# Substitutions in a minibinder against SsgA

The target was the sporulation protein SsgA from Lentzea aerocolonigenes: MNNRTVQLSTTLRQVDRTGGVSEMSVEFGYDASDPFAIHAVFRSGTGTVHWEFSRDLLAAGLIGPSGEGDVRLRPCHDDEPHVLILLSPPSRTAEFSAPLGALADFLDRTSELVPVGDESRWIDFDTEIARLMEIID

The starting design was a helical minibinder of 78 residues: SFQEGLYEVFRYFIVKNGLGPERAAGFVDAAAALLQDESLSEDEVLDRFEAEIARFGFAPDDYDQMKDVLRKIWRELR

Modelled complex:
């Protein structure tokens, strides 16, 4: 059971500040060995960008505004339920619209691997420090 | 790299506090610089590290645990 993962591949709508709207592929991934994080790979015609989101931050973002840092989310219930994801690195800002139902299903599947609230039981800083020391050697 | 390994050690805090890739890299570089400065005592490294984690916007509730993790790394390097 060492490779227990959950994946979601979906299309996001990117809304830029110039009024342009484009579609982008994203793959969300979750691995029980790193239970706090959702890994997102955004693919465009110009390359790939990797981001990591807190699972808790993503889950909160389906219900109401979430995040105060470089990753912020809020739900939108106009026509079809969506989540707006704002990524604000110092060099640029990007806003994406993601289907809320797909993200909710993805999070439910992650909860089957590692229940919500149990994430801290899986943190092993001593193992990570040992791995760091192996890299040095 | 050392920076990649250092990111992995601090990943929980980075992700929890919503740092994107650019700020996370900056934090990791700052932590690496402190760990590599042989002129600093353990106490001096931890004091400067606390200032760095405040500057990067980490939650104060995480400070003690983050400092404990850095202390362990520092001691392993010495």
């Amino acid at each position: 059971m060492n490779n227990r993962t959950v994946q979601l591949s979906t299309t996001l709508r990117q809304v830029d500040r110039t009024g342009g709207v484009s579609e982008m592929s994203v793959e969300f991934g979750y691995d029980a060995s790193d239970p706090f994080a959702i890994h997102a790979v955004f693919r465009s015609g110009t390359g790939t960008v990797h981001w990591e989101f807190s699972r808790d931050l993503l889950a909160a973002g389906l219900i109401g505004p979430s995040g105060e840092g470089d990753v912020r989310l809020r739900p939108c219930h106009d026509d079809e339920p969506h989540v707006l994801i704002l990524l604000s690195p110092p060099s640029r800002t990007a806003e994406f619209s993601a289907p809320l139902g797909a993200l909710a299903d993805f999070l439910d599947r992650t909860s089957e691997l590692v229940p919500v609230g149990d994430e801290s039981r899986w943190i092993d800083f001593d193992t990570e420090i040992a791995r760091l020391m192996e890299i040095i050697d | 790299s050392f920076q990649e390994g250092l990111y992995e050690v601090f990943r929980y805090f980075i992700v929890k506090n919503g740092l994107g890739p650019e700020r996370a890299a900056g934090f990791v570089d700052a932590a690496a610089a402190l760990l590599q400065d042989e002129s600093l005592s353990e106490d001096e490294v931890l004091d400067r590290f606390e200032a760095e984690i405040a500057r990067f916007g980490f939650a104060p509730d995480d400070y003690d645990q983050m400092k404990d993790v850095l202390r362990k790394i520092w001691r392993e390097l010495r």

The site combined a largely hydrophobic stretch of the target (F125, I129, L132, M133 and I136) with a strand-and-loop surface carrying F36, A37 and the acidic D34, E52 and D70. The binder met it mainly through helices 1 and 4.

All structures and binding effects here are model predictions, and experiments might show something different. Each mutant was made from the working design, the best so far, and compared with it. Substitutions always refer to the binder.

## Helix 1 and the surrounding contacts

The mutant R11->T, F13->A, R23->E was predicted to bind far worse. In helix 1, R11 had formed salt bridges with the target's D34 and E52, and F13 had rested against its F125. In helix 2, R23 had paired with the target's D70. None of the replacements held a contact. Removing positive charge from an acidic surface and shrinking a hydrophobic side chain could both have contributed.

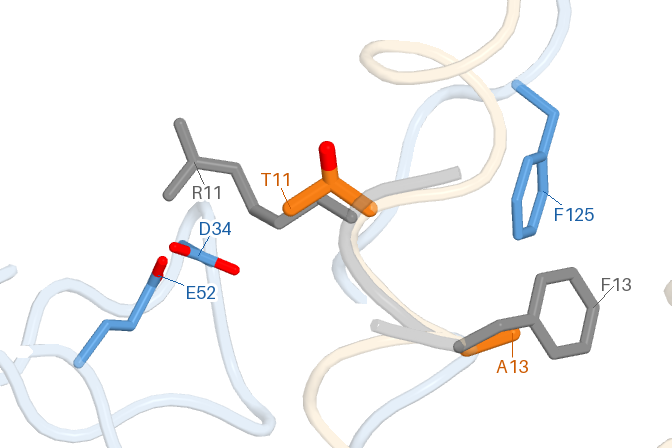
R11->T and F13->A near the target's D34, E52 and F125, with old side chains gray, new ones orange and target residues blue. The close-ups each come from a single predicted structure, whose polar contacts are dashed; the text goes by what most predictions agree on, which may be fewer bonds.

Predicted binding was about the same with F2->M, G20->H and Q65->I. In helix 1, methionine kept the target's I136 but lost L132. The loop histidine reached the target's W51, D70, P89 and P90, and isoleucine in helix 4 settled against its F125. The added contacts brought no net benefit, and the starting design stayed.

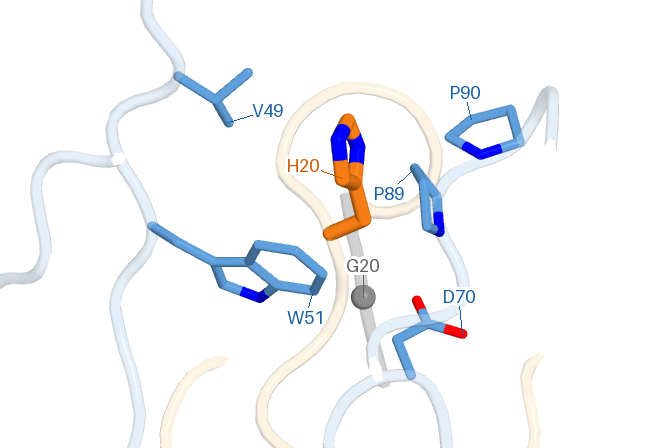
G20->H with the target's V49, W51, D70, P89 and P90.

Together, Y12->P, F13->L and E76->P were predicted to bind better, and this mutant became the working design. P12 kept the tyrosine's contact with the target's I123 but gave up F36, which the binder's V15 and K16 now met. L13 still lay against the target's F125, and P76, in helix 4, against its M133. Proline often disrupts helices, but here it may have adjusted how they sat on the target. No single substitution could be credited.

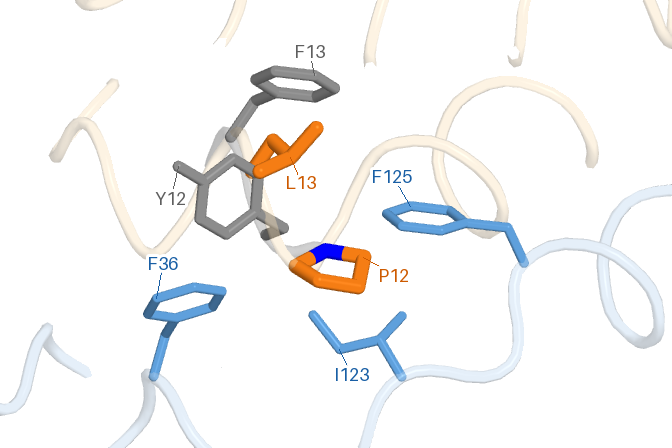
Y12->P and F13->L beside the target's F36, I123 and F125.

Combining G5->A, V15->L and K16->R, all in helix 1, gave a mutant predicted to bind worse. Alanine made firmer contact with the target's L132. However, leucine exchanged the target's F36 and S54 for E52 while keeping A37, and arginine left F36 and only grazed S54. Losing the nonpolar cover over that aromatic ring was a plausible cost.

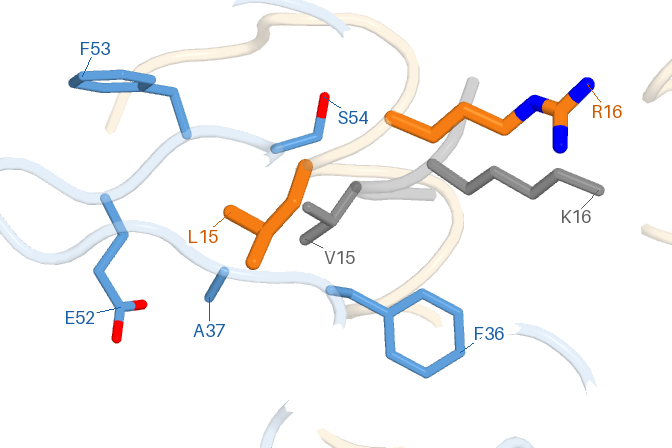
V15->L and K16->R with the target's F36, A37, E52, F53 and S54.

## Along the target's helical face

L77->F, near the end of helix 4, left predicted binding essentially unchanged. Both side chains lay against the target's I136, suggesting that either hydrophobic shape served here. Leucine was retained.

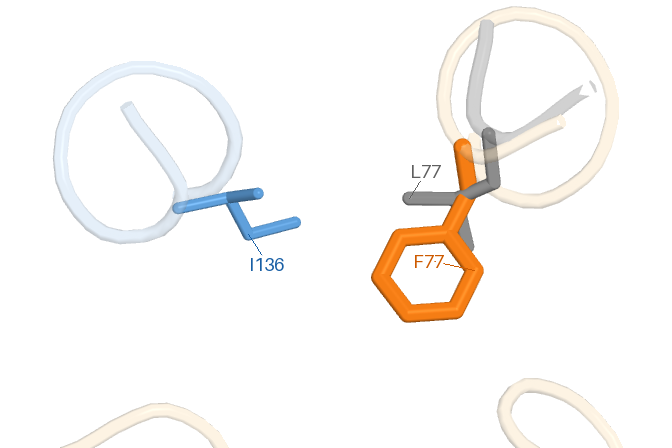
L77->F next to the target's I136.

The mutant V9->R, K16->L, V69->W was predicted to bind far worse. No reliable binding arrangement emerged, so its contacts could not be read. In the working design, V9 in helix 1 had nestled among the target's E128, I129 and L132, K16 had touched its F36, and V69 in helix 4 had met its F125. A long, charged arginine and a bulky tryptophan may have been hard to fit where valines had been.

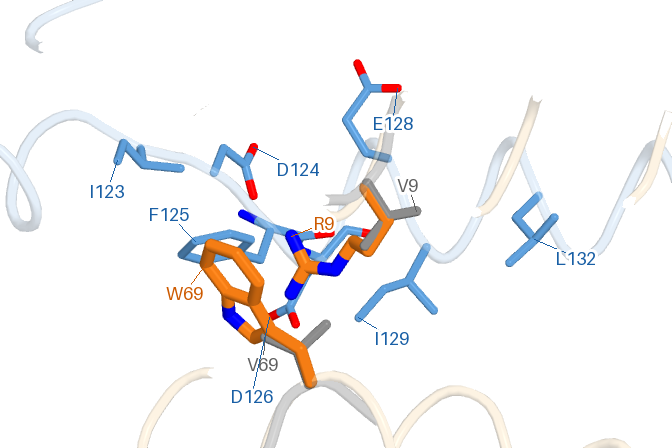
V9->R and V69->W, overlaid on the working design's pose, with the target's I123 to D126, E128, I129 and L132.

V9->P, K16->R and V69->A were also predicted to bind far worse. Proline kept the target's E128 and I129 but lost L132, arginine held no lasting contact, and alanine still reached F125. The binder's V15 also came off the target's F36. Thinner hydrophobic packing, or a distorted helix 1, could have been responsible.

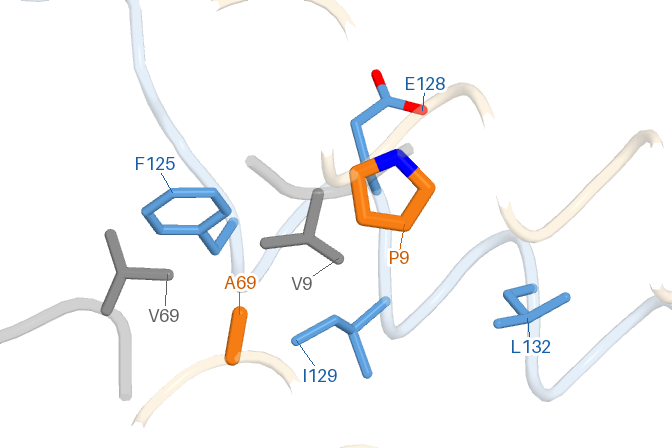
V9->P and V69->A against the target's F125, E128, I129 and L132.

With L6->V, predicted binding hardly moved. This helix 1 position only brushed the target's L132 with either side chain, so shortening it probably sacrificed little. The substitution was not kept.

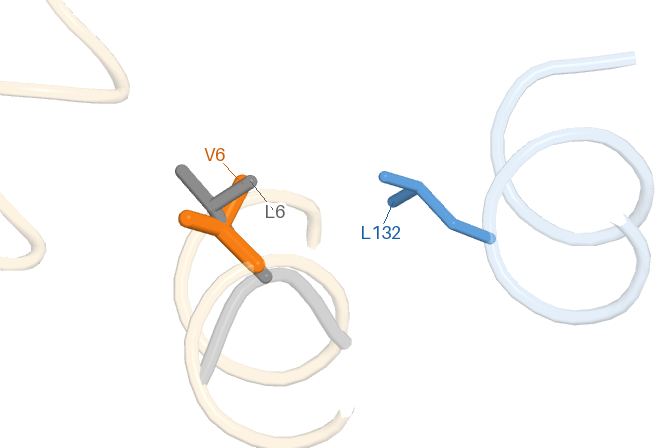
L6->V near the target's L132.

V9->K alone was predicted to bind far worse. Lysine formed a salt bridge with the target's E128 but gave up valine's packing there and against I129 and L132. The binder's P12 also lost the target's I123, and V15 lost F36. An exposed ion pair competes with water, and this one apparently could not replace a snug nonpolar fit.

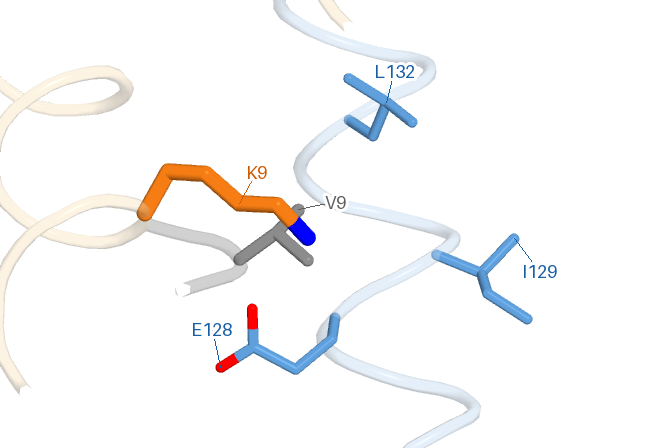
V9->K with the target's E128, I129 and L132.

## The end of helix 1 and the adjoining loop

The K16->W mutant was predicted to bind worse. Lysine had lain against the target's F36, as its long hydrocarbon stem allows, whereas tryptophan only skimmed the target's D56. The binder's P12 picked up F36 and F125, but V15 lost A37. The rigid ring seemed unable to take the flexible lysine's place.

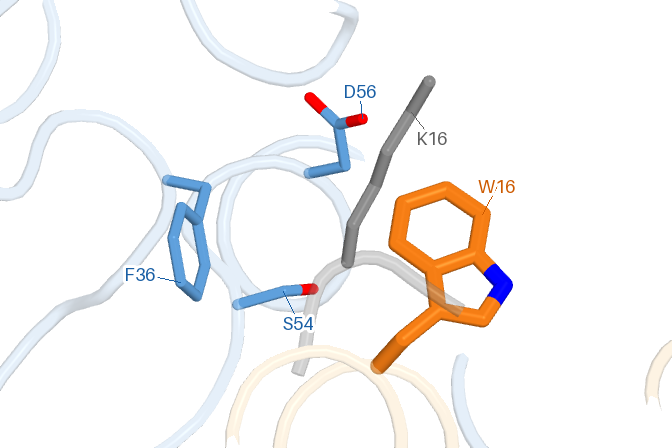
K16->W with the target's F36, S54 and D56.

G18->S was predicted to bind better and was carried into the working design. Glycine, in the loop after helix 1, had made no consistent contact, and serine came only lightly against the target's S54. That hardly explained the gain. Serine allows fewer backbone conformations than glycine, so it may have steadied the loop.

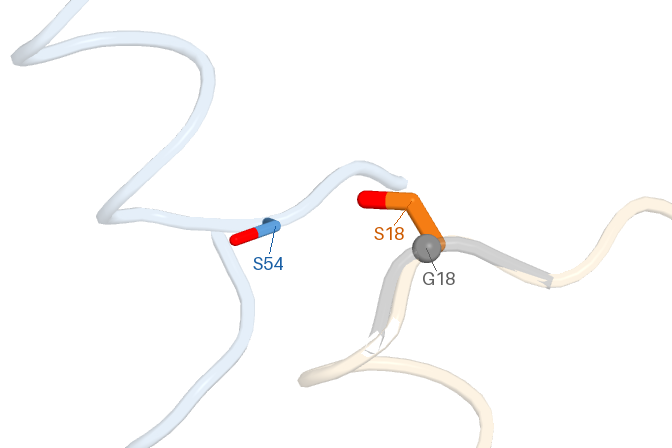
G18->S beside the target's S54.

## Around the target's F125 and F36

Predicted binding was worse for R11->N, L13->Y and K72->Y. Tyrosine at 13 kept the target's F125 and added F36. Asparagine, though, could not maintain R11's salt bridges with the target's D34 and E52. In helix 4, Y72 lost the lysine's salt bridge with the target's D126 and most of its contact with I129. The lost charge pairs were a likely cause, though none was tested alone.

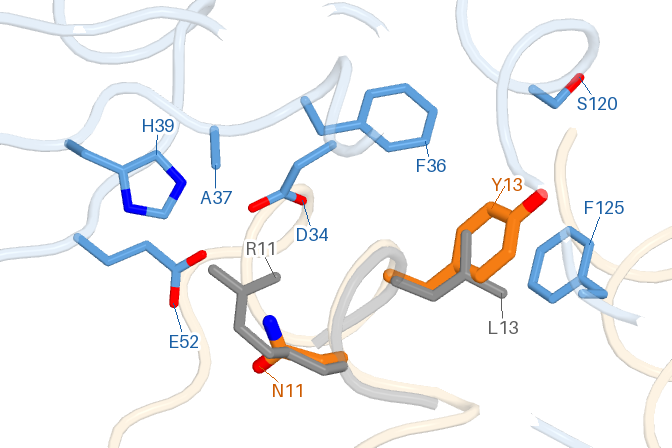
L13->Y and R11->N with the target's D34, F36, A37, H39, E52, S120 and F125.

The mutant L13->F, Q36->R, I53->L was predicted to bind about as well as the working design and was set aside. Phenylalanine met the target's F125 just as leucine had, while binder positions 36 and 53, in helices 2 and 3, stayed off the interface. This suggested that the earlier F13->L had not been the main source of that mutant's gain.

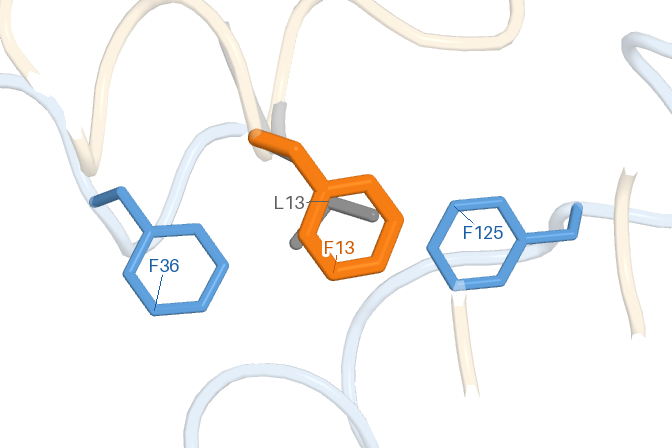
L13->F near the target's F36 and F125.

E8->Q, S18->G and V69->H together were predicted to bind worse. Position 8 in helix 1 stayed at the fringe of the target's E128, and glycine gave up the light touch on its S54. The more polar histidine kept the target's F125 but lost valine's contact with I129. Undoing the favorable serine probably contributed, so histidine's share was uncertain.

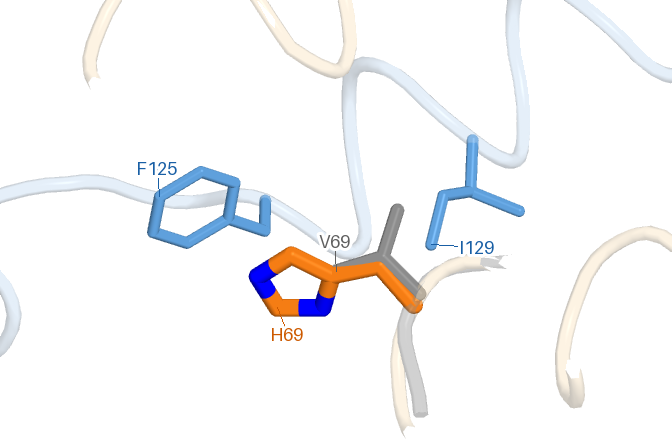
V69->H with the target's F125 and I129.

Although chemically conservative, V9->I, V15->L and K72->R were predicted to bind far worse. I9 and R72 kept their predecessors' target partners. L15 again traded the target's F36 for E52, while the binder's K16 lost F36 and its I73 lost L132. Slightly larger side chains may have displaced the helices, and a new backbone hydrogen bond from the binder's S18 to the target's D70 did not make up the difference.

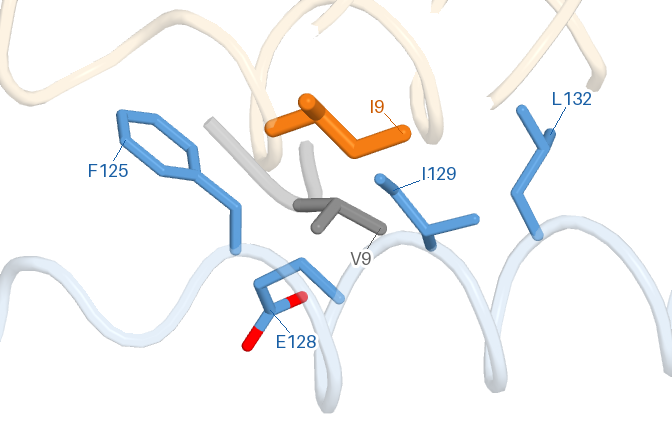
V9->I among the target's F125, E128, I129 and L132.

On its own, V15->I was predicted to bind worse. Isoleucine kept the target's F36 and A37 and additionally reached E52, F53 and S54, so lost contacts were not the explanation. Taken with the leucine mutants, this suggested a space sized for valine, where an extra carbon crowded the target's strands.

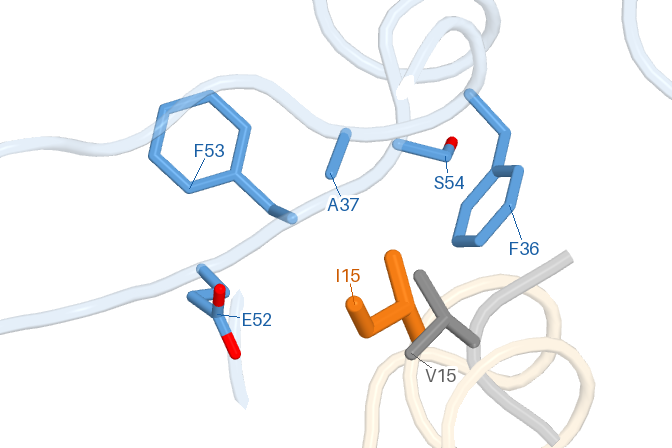
V15->I with the target's F36, A37, E52, F53 and S54.

L6->F, E8->N and Q65->E made no appreciable difference to predicted binding and were not adopted. Positions 6 and 8 remained marginal to the target's L132 and E128. Glutamate at 65 kept the contact with the target's F125 and added a hydrogen bond to its S120, perhaps offset by the cost of drawing a charge out of water.

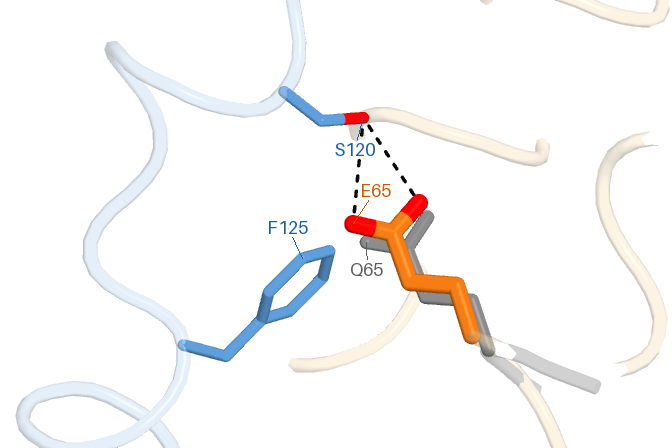
Q65->E beside the target's S120 and F125.

## The interface as a whole

The best design carried Y12->P, F13->L, G18->S and E76->P. It had a confidently modelled interface and was predicted to bind far better than the starting design: SFQEGLYEVFRPLIVKNSLGPERAAGFVDAAAALLQDESLSEDEVLDRFEAEIARFGFAPDDYDQMKDVLRKIWRPLR

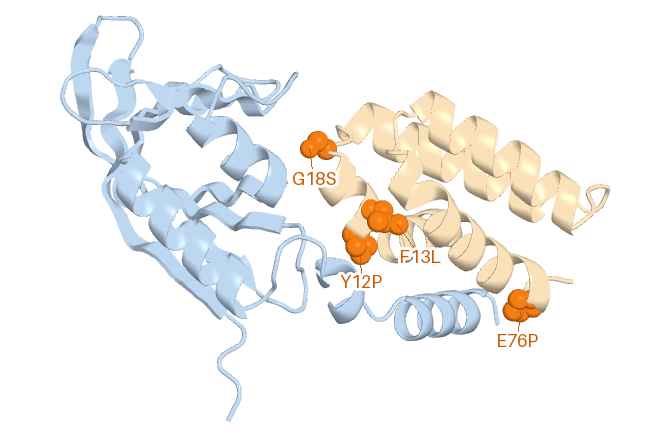
The final complex, with the target pale blue, the binder pale orange and side chains that differ from the start as orange spheres.

The predictions favored a closely fitted nonpolar surface along the target's helical face. The binder's V9 sat against I129 and L132, its L13 and V69 covered F125, and its F2, I73 and P76 extended the patch toward M133 and I136. Every mutant replacing V9 or V69 was predicted to bind worse, although only V9->K was tested alone. Position 13 appeared to accept leucine or phenylalanine.

Near the target's F36 and A37, the predictions favored a compact valine at binder position 15, a flexible lysine at 16 and serine over glycine at 18. The prolines at 12 and 76 were supported only as part of a combined change. Positive side chains at 11 and 72 appeared worth keeping opposite the target's D34, E52 and D126, while binder positions 6, 8, 65 and 77 tolerated the replacements in mutants with unchanged predicted binding.

The predictions argued against lysine at 9, extra bulk at 15 or 16, and giving up those salt bridges. Added contacts alone were a poor guide, and side chains that fitted the existing packing fared best.